Scientist: The target is a PIN domain-containing protein from Alphaproteobacteria, possibly a single domain of it. PIN domains are commonly RNA-cutting enzymes. The binder is a nanobody, and both chains are numbered straight along the sequence.

Target: MKALDHLTLEQLEKDVWPDPNCTSHVVTTCHQLRKKRIGDFCVEDLRIMLSQSIGVQYLLPKAIEILRENPFAEGDFFEGDLLVAVSRHPENASLLASQDRDHLRIACVTAVKSRDPTLRGSDLSLVESLIRKLDGNTCK

Starting nanobody: DVQLQESGGGLVQAGGSLRLSCAASGSSISNYYVGWWRQAPGKEREFVARIRIDGKTKLADSVKGRFTISIDSAENTLALQMNRLKPEDTAVYYCFAYDYNEYWGQGTQVTVSS

Computed backbone of the complex, before any changes:
């Protein structure tokens, strides 16, 4: 884990993106983050890249470490925006080792049970749906 | 903001093909993570396929080898080519896109008869 922190996603995935055609903040930011050492990623960096399903193999475990300590970890937008970004992509759960899946499930359940007013409506539904997906993948 | 409109759904016999299209307006589709989800009656919405902003695709295991997802940048559309359709593919298919916000189309019905 720590040994990879000096590497960028370009290096880890052996994939250098061509210059972007677009000027949107999300596209521009994702291109820049491809060239940043993953050990230097802050919560917002993780939130953006995971919301776009970029670097999931390397970044999702790092996000889960943060979410273990605080399910409501906040990037630039609101308390819990990292968990919501992860929850938008339940299809990525299959990439997780069993231990990380368990940690993510616990964080999701903790967030739902807290009844925190920032987690409501469609965001709450995303997290609840992710819990169901994680439960389905643990069937013996 | 982007608006999404699906088309191409319908009734088809098992083994047949359909091509779904999603027209994007208000913004270039290339600015977004885009894809398709589906929902069968009485079931949760299920991931089908997506394209990342770098163009890489992912398909659900249940549709790999049968479905293909693509973007036509000139027409600003997202497509889902569905081949060798099965009755279990019967669902409402939703086009989606997102950046910081999520955007959904209204859905298009696909019905596969035996």
């Amino acid at each position: 884990m720590k040994a990879l922190d000096h590497l960028t996603l370009e290096q880890l995935e052996k994939d250098v993106w061509p210059d972007p055609n677009c000027t949107s903040h999300v596209v521009t930011t994702c291109h820049q983050l491809r060239k940043k050492r993953i050990g230097d990623f802050c919560v917002e960096d993780l939130r953006i890249m995971l919301s776009q399903s970029i670097g999931v193999q390397y970044l999702l475990p790092k996000a889960i470490e943060i979410l273990r300590e605080n399910p409501f970890a906040e990037g630039d937008f609101f308390e819990g925006d990292l968990l919501v970004a992860v929850s938008r992509h339940p299809e990525n759960a299959s990439l997780l080792a069993s231990q990380d899946r368990d940690h993510l499930r616990i964080a999701c359940v903790t967030a739902v049970k807290s009844r925190d007013p920032t987690l409501r409506g469609s965001d709450l539904s995303l997290v609840e749906s992710l819990i169901r997906k994680l439960d389905g993948n643990t069937c013996k | 903001d982007v608006q999404l409109q699906e088309s191409g759904g319908g009734l088809v016999q098992a083994g047949g093909s359909l091509r779904l299209s999603c027209a994007a307006s208000g913004s270039s589709i290339s600015n977004y993570y885009v894809g398709w989800w589906r929902q069968a009656p009485g079931k949760e919405r299920e991931f089908v396929a997506r394209i990342r902003i770098d163009g890489k695709t992912k398909l659900a295991d249940s549709v790999k080898g049968r479905f293909t997802i693509s973007i036509d940048s000139a027409e600003n559309t997202l497509a889902l080519q569905m081949n060798r359709l099965k009755p279990e593919d019967t669902a409402v298919y939703y086009c989606f896109a997102y950046d910081y916000n999520e955007y959904w189309g209204q859905g298009t019905q696909v019905t596969v008869s035996s």

How does the starting design sit?

Colleague: One caution first: every structure and every binding effect we discuss is calculated, and nothing has been measured at the bench.

In the model, all three CDRs and part of the framework touch the target. In CDR1, N31 lies against target C22 and S24, while Y33 packs on Q52, S53 and H89 and hydrogen-bonds to H89 and E91. In CDR2, R52 packs on S53 and I54 and hydrogen-bonds to the backbone of S53. I53 sits among W17, V27, C30 and I54. D54 hydrogen-bonds to W17 but lies close to D15, a like charge, and K56 forms a salt bridge with D15.

In CDR3, Y98 packs on S51 and R88, D99 makes a backbone hydrogen bond to Q52, and E102 pairs with R88. Y100 reaches H25, V26, R47, I48 and F77, with a hydrogen bond to H25. From the framework, W37 meets P90, F47 meets E91, and E44 forms a salt bridge with R132.

Scientist: The first step is R50L in CDR2, a charged side chain exchanged for a greasy one. How does it fare?

Colleague: R50L is expected to be a much weaker binder, so the parent stays. R50 has only a slight contact with target S53, and with leucine the model no longer settles on a way to dock. So small a contact doesn't explain so large a predicted loss.

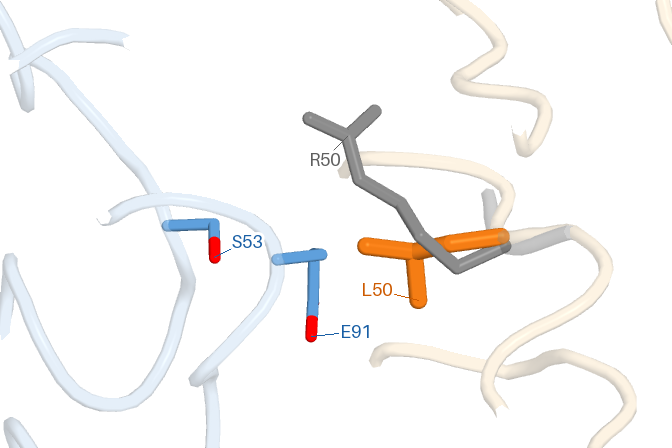
Close-up of R50L laid onto the parent's pose, with the old side chain gray, the new one orange and target residues S53 and E91 blue. Throughout, dashed lines are the polar contacts of just the one model drawn; some don't hold up in repeat predictions, and the text doesn't count them.

Scientist: The next step joins four changes, N31D/R52G/Y98F/E102D, across all three CDRs. What is predicted?

Colleague: A much weaker binder is expected from this group, and the parent is kept. Before the changes, N31 touches C22 and S24, R52 holds S53 and I54, Y98 packs on S51 and R88, and E102 pairs with R88. Afterwards none of these has a dependable placement. Glycine removes the whole R52 side chain, which may contribute, but the step can't divide the blame.

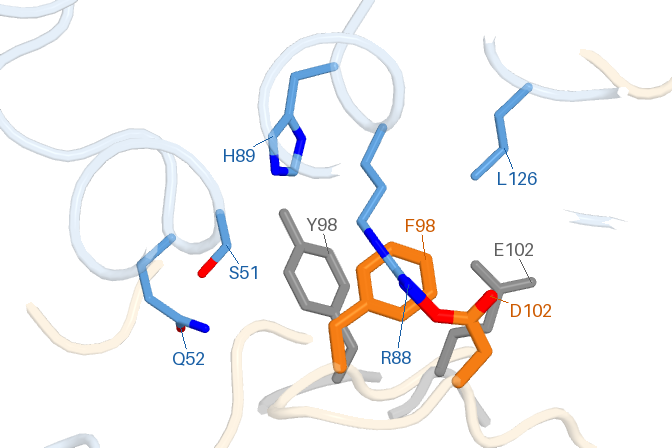
Close-up of Y98F/E102D near target residues S51, Q52, R88, H89 and L126.

Scientist: N31D/R52K/Y100L/E102D keeps a positive charge at position 52 and puts leucine at 100. Does the parent change?

Colleague: No, this combination is also expected to be a far weaker binder. The parent's Y100 hydrogen-bonds to H25 and packs on H25, V26, R47, I48 and F77, while R52 grips S53 and I54. The model can't place the altered loops reliably. Leucine can't make the tyrosine side chain's hydrogen bond, a possible cost, though three other changes came with it.

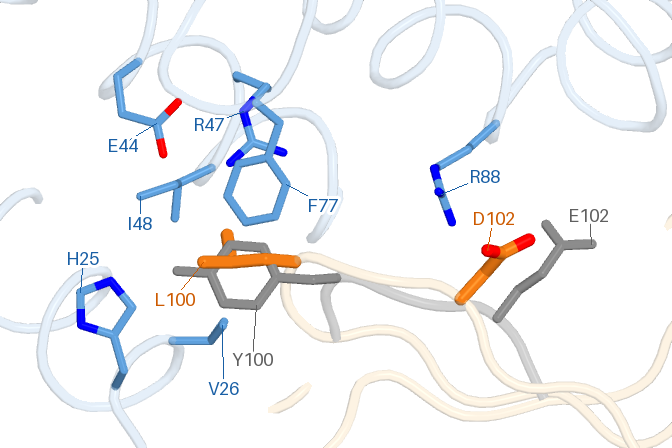
Close-up of Y100L/E102D near target residues H25, V26, E44, R47, I48, F77 and R88.

Scientist: Then N31E/I53R/K56H/Y100Q, with arginine replacing isoleucine in CDR2. What happens?

Colleague: The prediction is a much weaker binder, so we stay with the parent. I53 sits among W17, V27, C30 and I54, and K56 pairs with D15; neither arrangement survives in a form the model trusts. Putting a charged arginine in a largely greasy pocket is a plausible problem, but the effects of the four changes remain tangled.

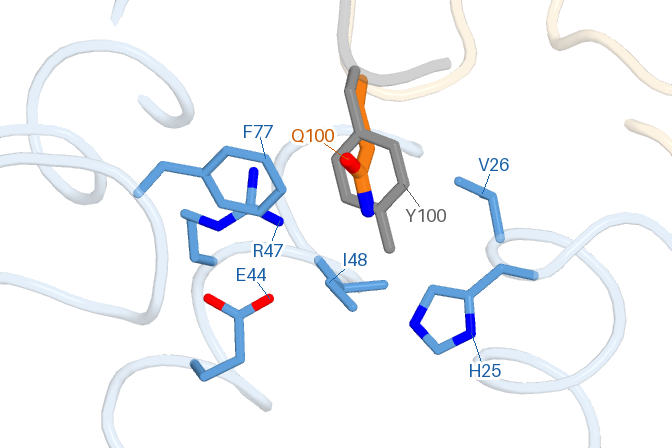
Close-up of Y100Q laid onto the parent's pose, near target residues H25, V26, E44, R47, I48 and F77.

Scientist: D54K reverses the charge at one CDR2 position. Is that stronger or weaker?

Colleague: Weaker, by a clear margin, is the expectation, and the parent remains. D54 lies near target D15, so swapping in a positive charge might look attractive. But D54 also packs on W17 and hydrogen-bonds to it, and no reliable docking is found with lysine. The likely lesson is that easing the charge clash doesn't make up for losing aspartate's own contacts.

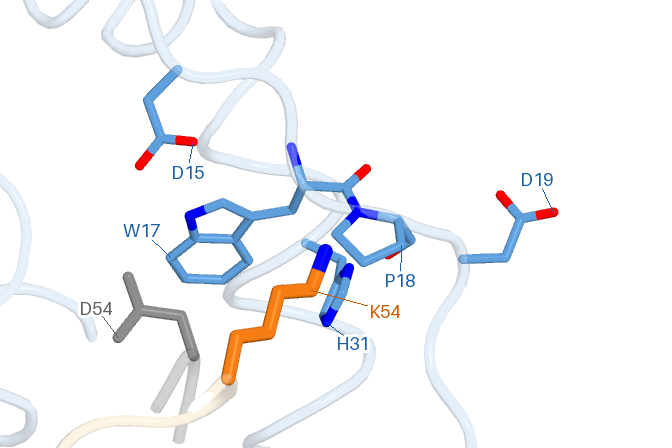
Close-up of D54K laid onto the parent's pose, near target residues D15, W17, P18, D19 and H31.

Scientist: I53A trims a CDR2 side chain down to a single methyl group. What does that do?

Colleague: I53A is expected to be a much weaker binder and isn't carried forward. The isoleucine touches W17, V27, C30 and I54, a mostly greasy set of target residues. Alanine is still nonpolar but much smaller, so it probably leaves that pocket underfilled. The complex loses its well-defined placement.

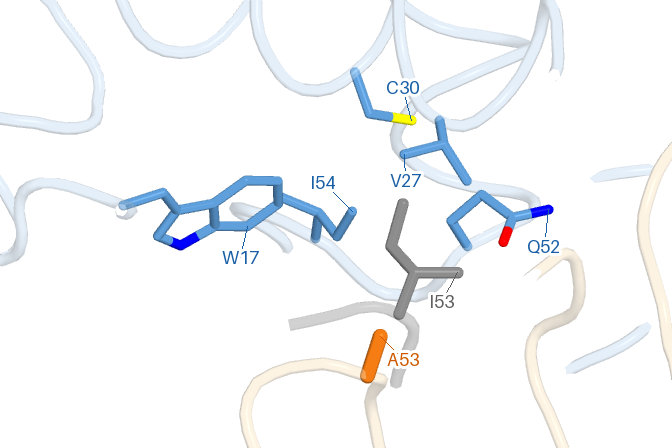
Close-up of I53A laid onto the parent's pose, near target residues W17, V27, C30, Q52 and I54.

Scientist: Y100I replaces an aromatic CDR3 residue with a branched, greasy one. How does it compare?

Colleague: Y100I is expected to bind about as well as the parent, which therefore stays in place. Tyrosine's hydrogen bond to H25 disappears, along with its packing on H25, V26, R47 and I48. Isoleucine keeps the contact with F77. That greasy contact may be a useful part of what this position offers, since losing the others costs little in the prediction.

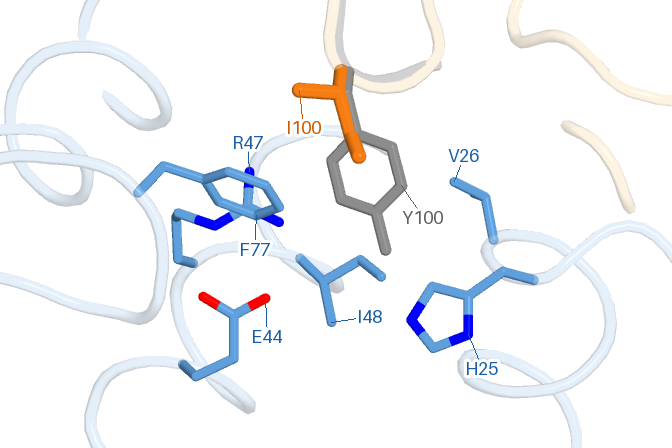
Close-up of Y100I near target residues H25, V26, E44, R47, I48 and F77.

Scientist: R52S, alone this time, puts a short polar side chain in CDR2. What is the prediction?

Colleague: A far weaker binder, with the parent unchanged. R52 packs on S53 and I54, and its side chain hydrogen-bonds to the backbone of S53. Serine can still hydrogen-bond, but it is much smaller and probably can't cover the same surface. The model finds no dependable position for it.

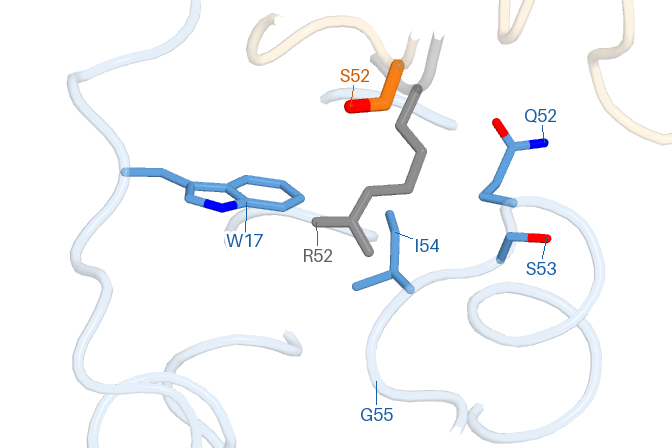
Close-up of R52S laid onto the parent's pose, near target residues W17, Q52, S53, I54 and G55.

Scientist: K56R keeps the positive charge in CDR2. Does the swap matter?

Colleague: It does: K56R is expected to be a much weaker binder, and lysine stays in the parent. K56 forms a salt bridge with target D15. Arginine could in principle pair with the same acid, yet the docking becomes uncertain. Charge alone evidently isn't enough here, and the contacts don't show why.

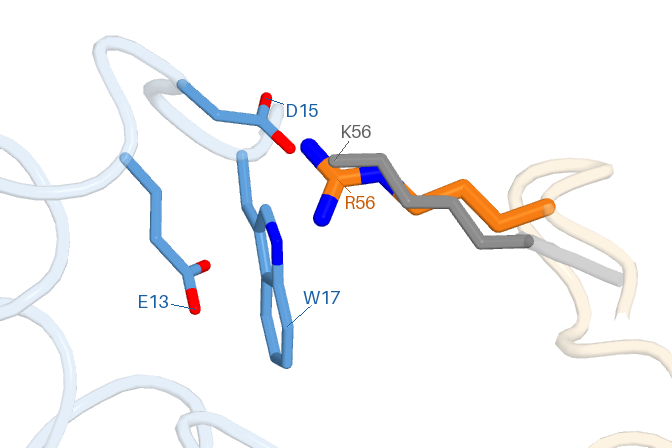
Close-up of K56R laid onto the parent's pose, near target residues E13, D15 and W17.

Scientist: R52K is the matching conservative swap, one positive residue for another. How does it do?

Colleague: R52K is expected to bind much more weakly, so it is dropped. The parent's arginine holds the S53 backbone and packs on S53 and I54; with lysine, no trustworthy arrangement emerges. Lysine keeps the charge but has fewer hydrogen-bonding groups, which suggests that the arginine head itself matters.

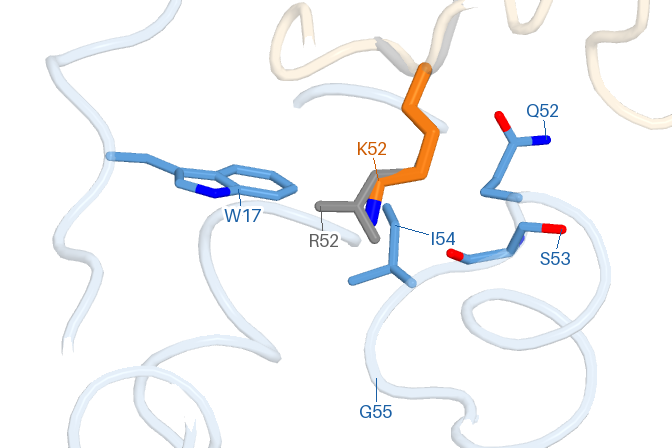
Close-up of R52K laid onto the parent's pose, near target residues W17, Q52, S53, I54 and G55.

Scientist: And R52L, which gives up the charge for a greasy side chain?

Colleague: Another much weaker binder is predicted, and the parent holds. Leucine could offer I54 a nonpolar surface, but its side chain can't hydrogen-bond to the S53 backbone as arginine does. That loss probably contributes to the model's failure to settle on a docked position.

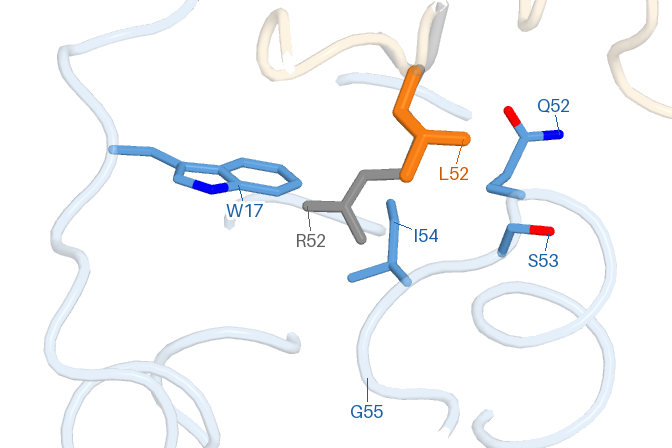
Close-up of R52L laid onto the parent's pose, near target residues W17, Q52, S53, I54 and G55.

Scientist: D54E keeps the acid but lengthens it. Does the interface accept that?

Colleague: Not in the prediction: D54E is expected to be a far weaker binder, and aspartate stays. D54 packs on W17 and hydrogen-bonds to it, with D15 close by. Glutamate keeps the negative charge but is longer, so the site probably depends on side-chain size as well as charge. Its docked position can't be assigned with any assurance.

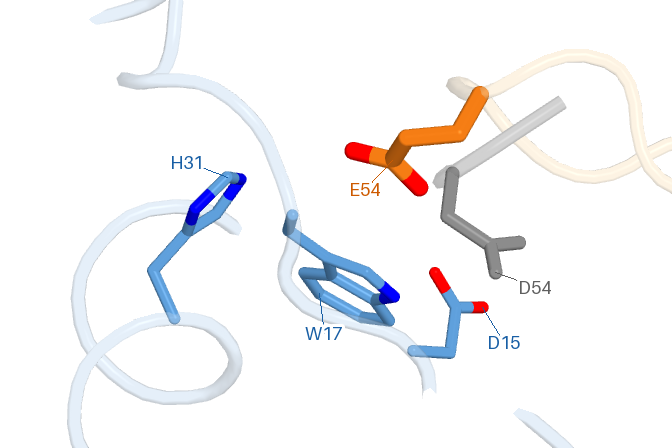
Close-up of D54E laid onto the parent's pose, near target residues D15, W17 and H31.

Scientist: R52Q/I53L/D54L/Y98R alters three neighboring CDR2 residues and one in CDR3. What is expected?

Colleague: A much weaker binder, leaving the parent as it was. The changes hit the contacts with S53 and I54, the greasy pocket around I53, the W17 hydrogen bond and Y98's packing on S51 and R88. Y98R also brings a positive charge toward R88, which may repel it. No single change can be held responsible, and the new side chains have no reliable placement.

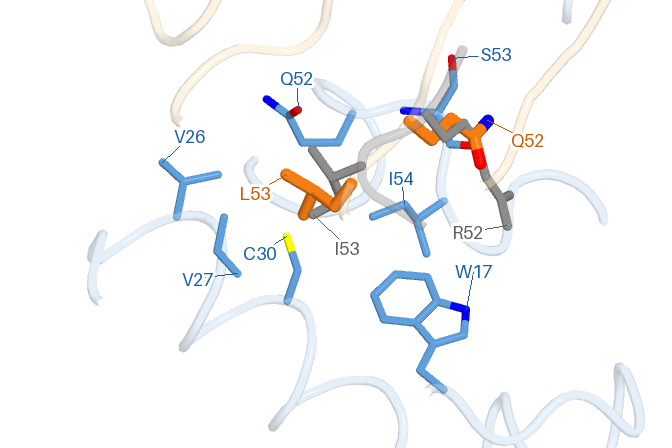
Close-up of R52Q/I53L near target residues W17, V26, V27, C30, Q52, S53 and I54.

Scientist: V34T makes a CDR1 residue more polar at nearly the same size. Any effect?

Colleague: Essentially none: V34T is expected to match the parent, so it isn't adopted. Neither valine nor threonine holds a steady contact with the target. That absence probably explains why the prediction hardly moves.

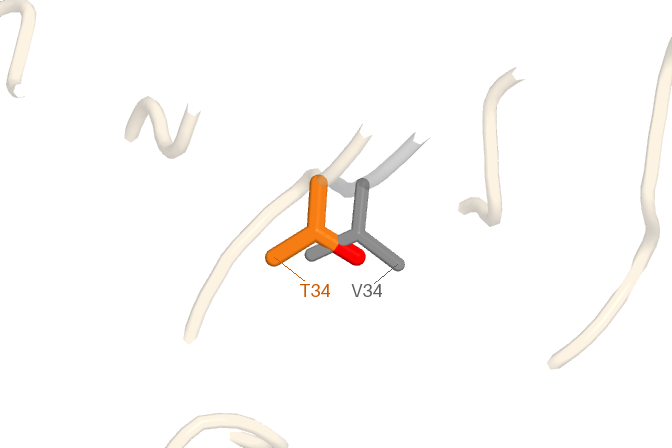
Close-up of V34T, with no target residue close enough to be drawn.

Scientist: The next step is S28T/N31D/R50G/D99E, two changes in CDR1 and one in each of the other loops. How does this group rank?

Colleague: It is expected to be a stronger binder, and all four changes enter the parent. D31 now packs on S24 and V27, where N31 touched C22 and S24. Position 28 has no steady contact before or after, and G50 gives up R50's slight touch on S53. E99 loses D99's backbone hydrogen bond to Q52 and only grazes S51, Q52 and R88.

Elsewhere, Y32 packs on V26, Y33 gains a backbone hydrogen bond to Q52, and K58 hydrogen-bonds to N92, while Y98 loses S51. These new contacts may outweigh the losses, but the benefit belongs to the group.

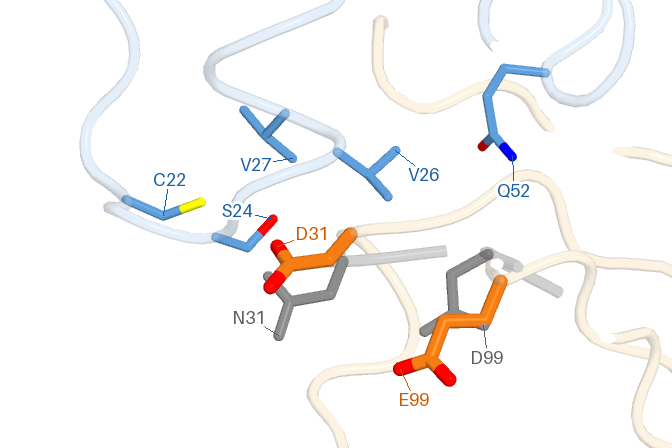
Close-up of N31D/D99E near target residues C22, S24, V26, V27 and Q52.

Scientist: On that new parent, Y100F removes just the tyrosine's hydroxyl. Stronger or weaker?

Colleague: Stronger is the expectation, and F100 joins the parent. Y100 hydrogen-bonds to H25 and packs on H25, R47 and F77. F100 drops H25 and R47 but packs on both F77 and F78, and the backbone hydrogen bond to R88 remains. A purely nonpolar ring probably suits this pair of phenylalanines better.

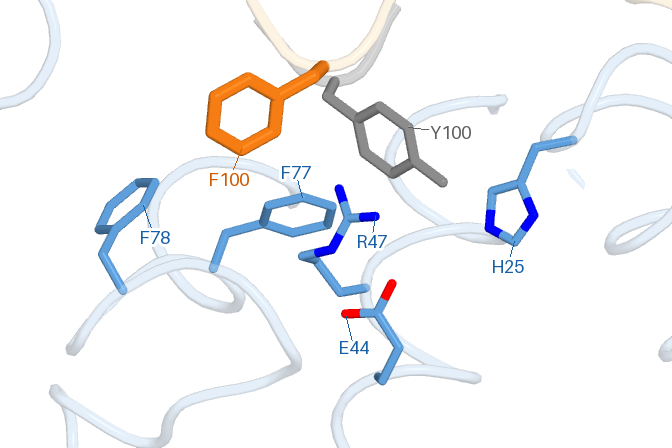
Close-up of Y100F near target residues H25, E44, R47, F77 and F78.

Scientist: E102G removes an acidic side chain from CDR3. What follows?

Colleague: E102G is expected to be a stronger binder, so glycine is carried forward. By this stage E102 no longer shows its original salt bridge with R88; it only brushes R88, S122 and L126. G102 keeps a faint touch on R88. There was little contact to lose, but that doesn't explain the gain.

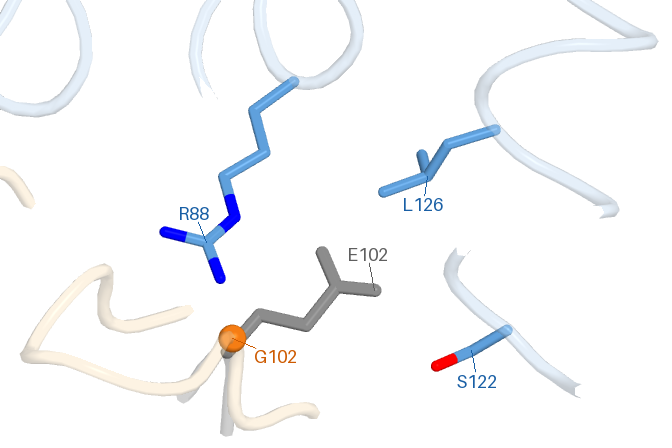
Close-up of E102G near target residues R88, S122 and L126.

Scientist: K58Y trades a charged CDR2 side chain for an aromatic one. Does it replace the parent?

Colleague: It doesn't, because K58Y is expected to bind about equally well. K58's hydrogen bond to N92 gives way to a light touch on S53, and the K56 salt bridge with D15 disappears. E99 gains a backbone hydrogen bond to R88. Those gains and losses may roughly cancel.

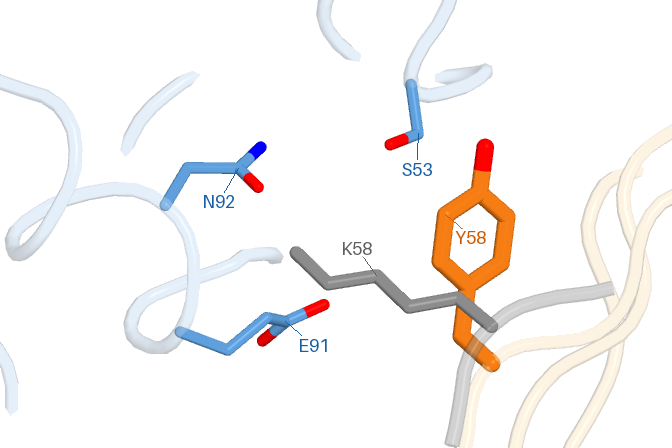
Close-up of K58Y near target residues S53, E91 and N92.

Scientist: Where does that leave the best design?

Colleague: The parent after E102G is the best of the series, and it is expected to be a far stronger binder than the start. It carries S28T/N31D/R50G/D99E/Y100F/E102G.

Final nanobody: DVQLQESGGGLVQAGGSLRLSCAASGSTISDYYVGWWRQAPGKEREFVAGIRIDGKTKLADSVKGRFTISIDSAENTLALQMNRLKPEDTAVYYCFAYEFNGYWGQGTQVTVSS

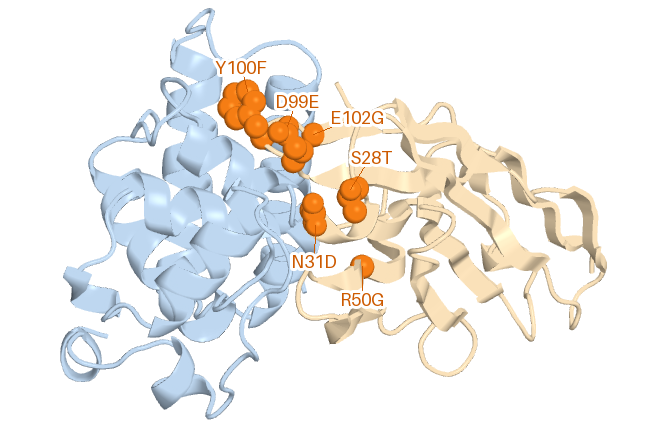
The whole final complex, with the target pale blue, the binder pale orange and the side chains that differ from the start shown as orange spheres.

Scientist: So what does this target want from a binder?

Colleague: The predictions favor keeping CDR2 intact from 52 to 56. Position 52 needs arginine for S53 and I54; serine, lysine and leucine each fail alone. Position 53 needs a greasy side chain large enough to fill the pocket formed by W17, V27, C30 and I54, and alanine is too small. Position 54 favors aspartate beside W17, not lysine or glutamate. Position 56 favors lysine opposite D15, and even arginine is predicted to hurt.

In CDR3, position 100 favors a nonpolar aromatic against F77 and F78. Isoleucine merely holds level in the original parent, while leucine and glutamine appear only in weaker groups. Keeping tyrosine at 98 looks prudent, since its side chain finally hydrogen-bonds to the backbone of R88, but its replacements were never tested alone. Glycine is favored at 102 in the improved parent.

Scientist: And the remaining positions?

Colleague: Avoid leucine at 50; glycine is acceptable within the group that improved. Aspartate at 31 appears in both weaker and stronger groups, so its own effect is unresolved, as are those of S28T and D99E. Positions 34 and 58 tolerate the single swaps tried. Y33, W37, E44 and F47 keep contacts in the final model, with E44 still paired with R132, but none was varied. Keeping them is a cautious choice, not a tested rule.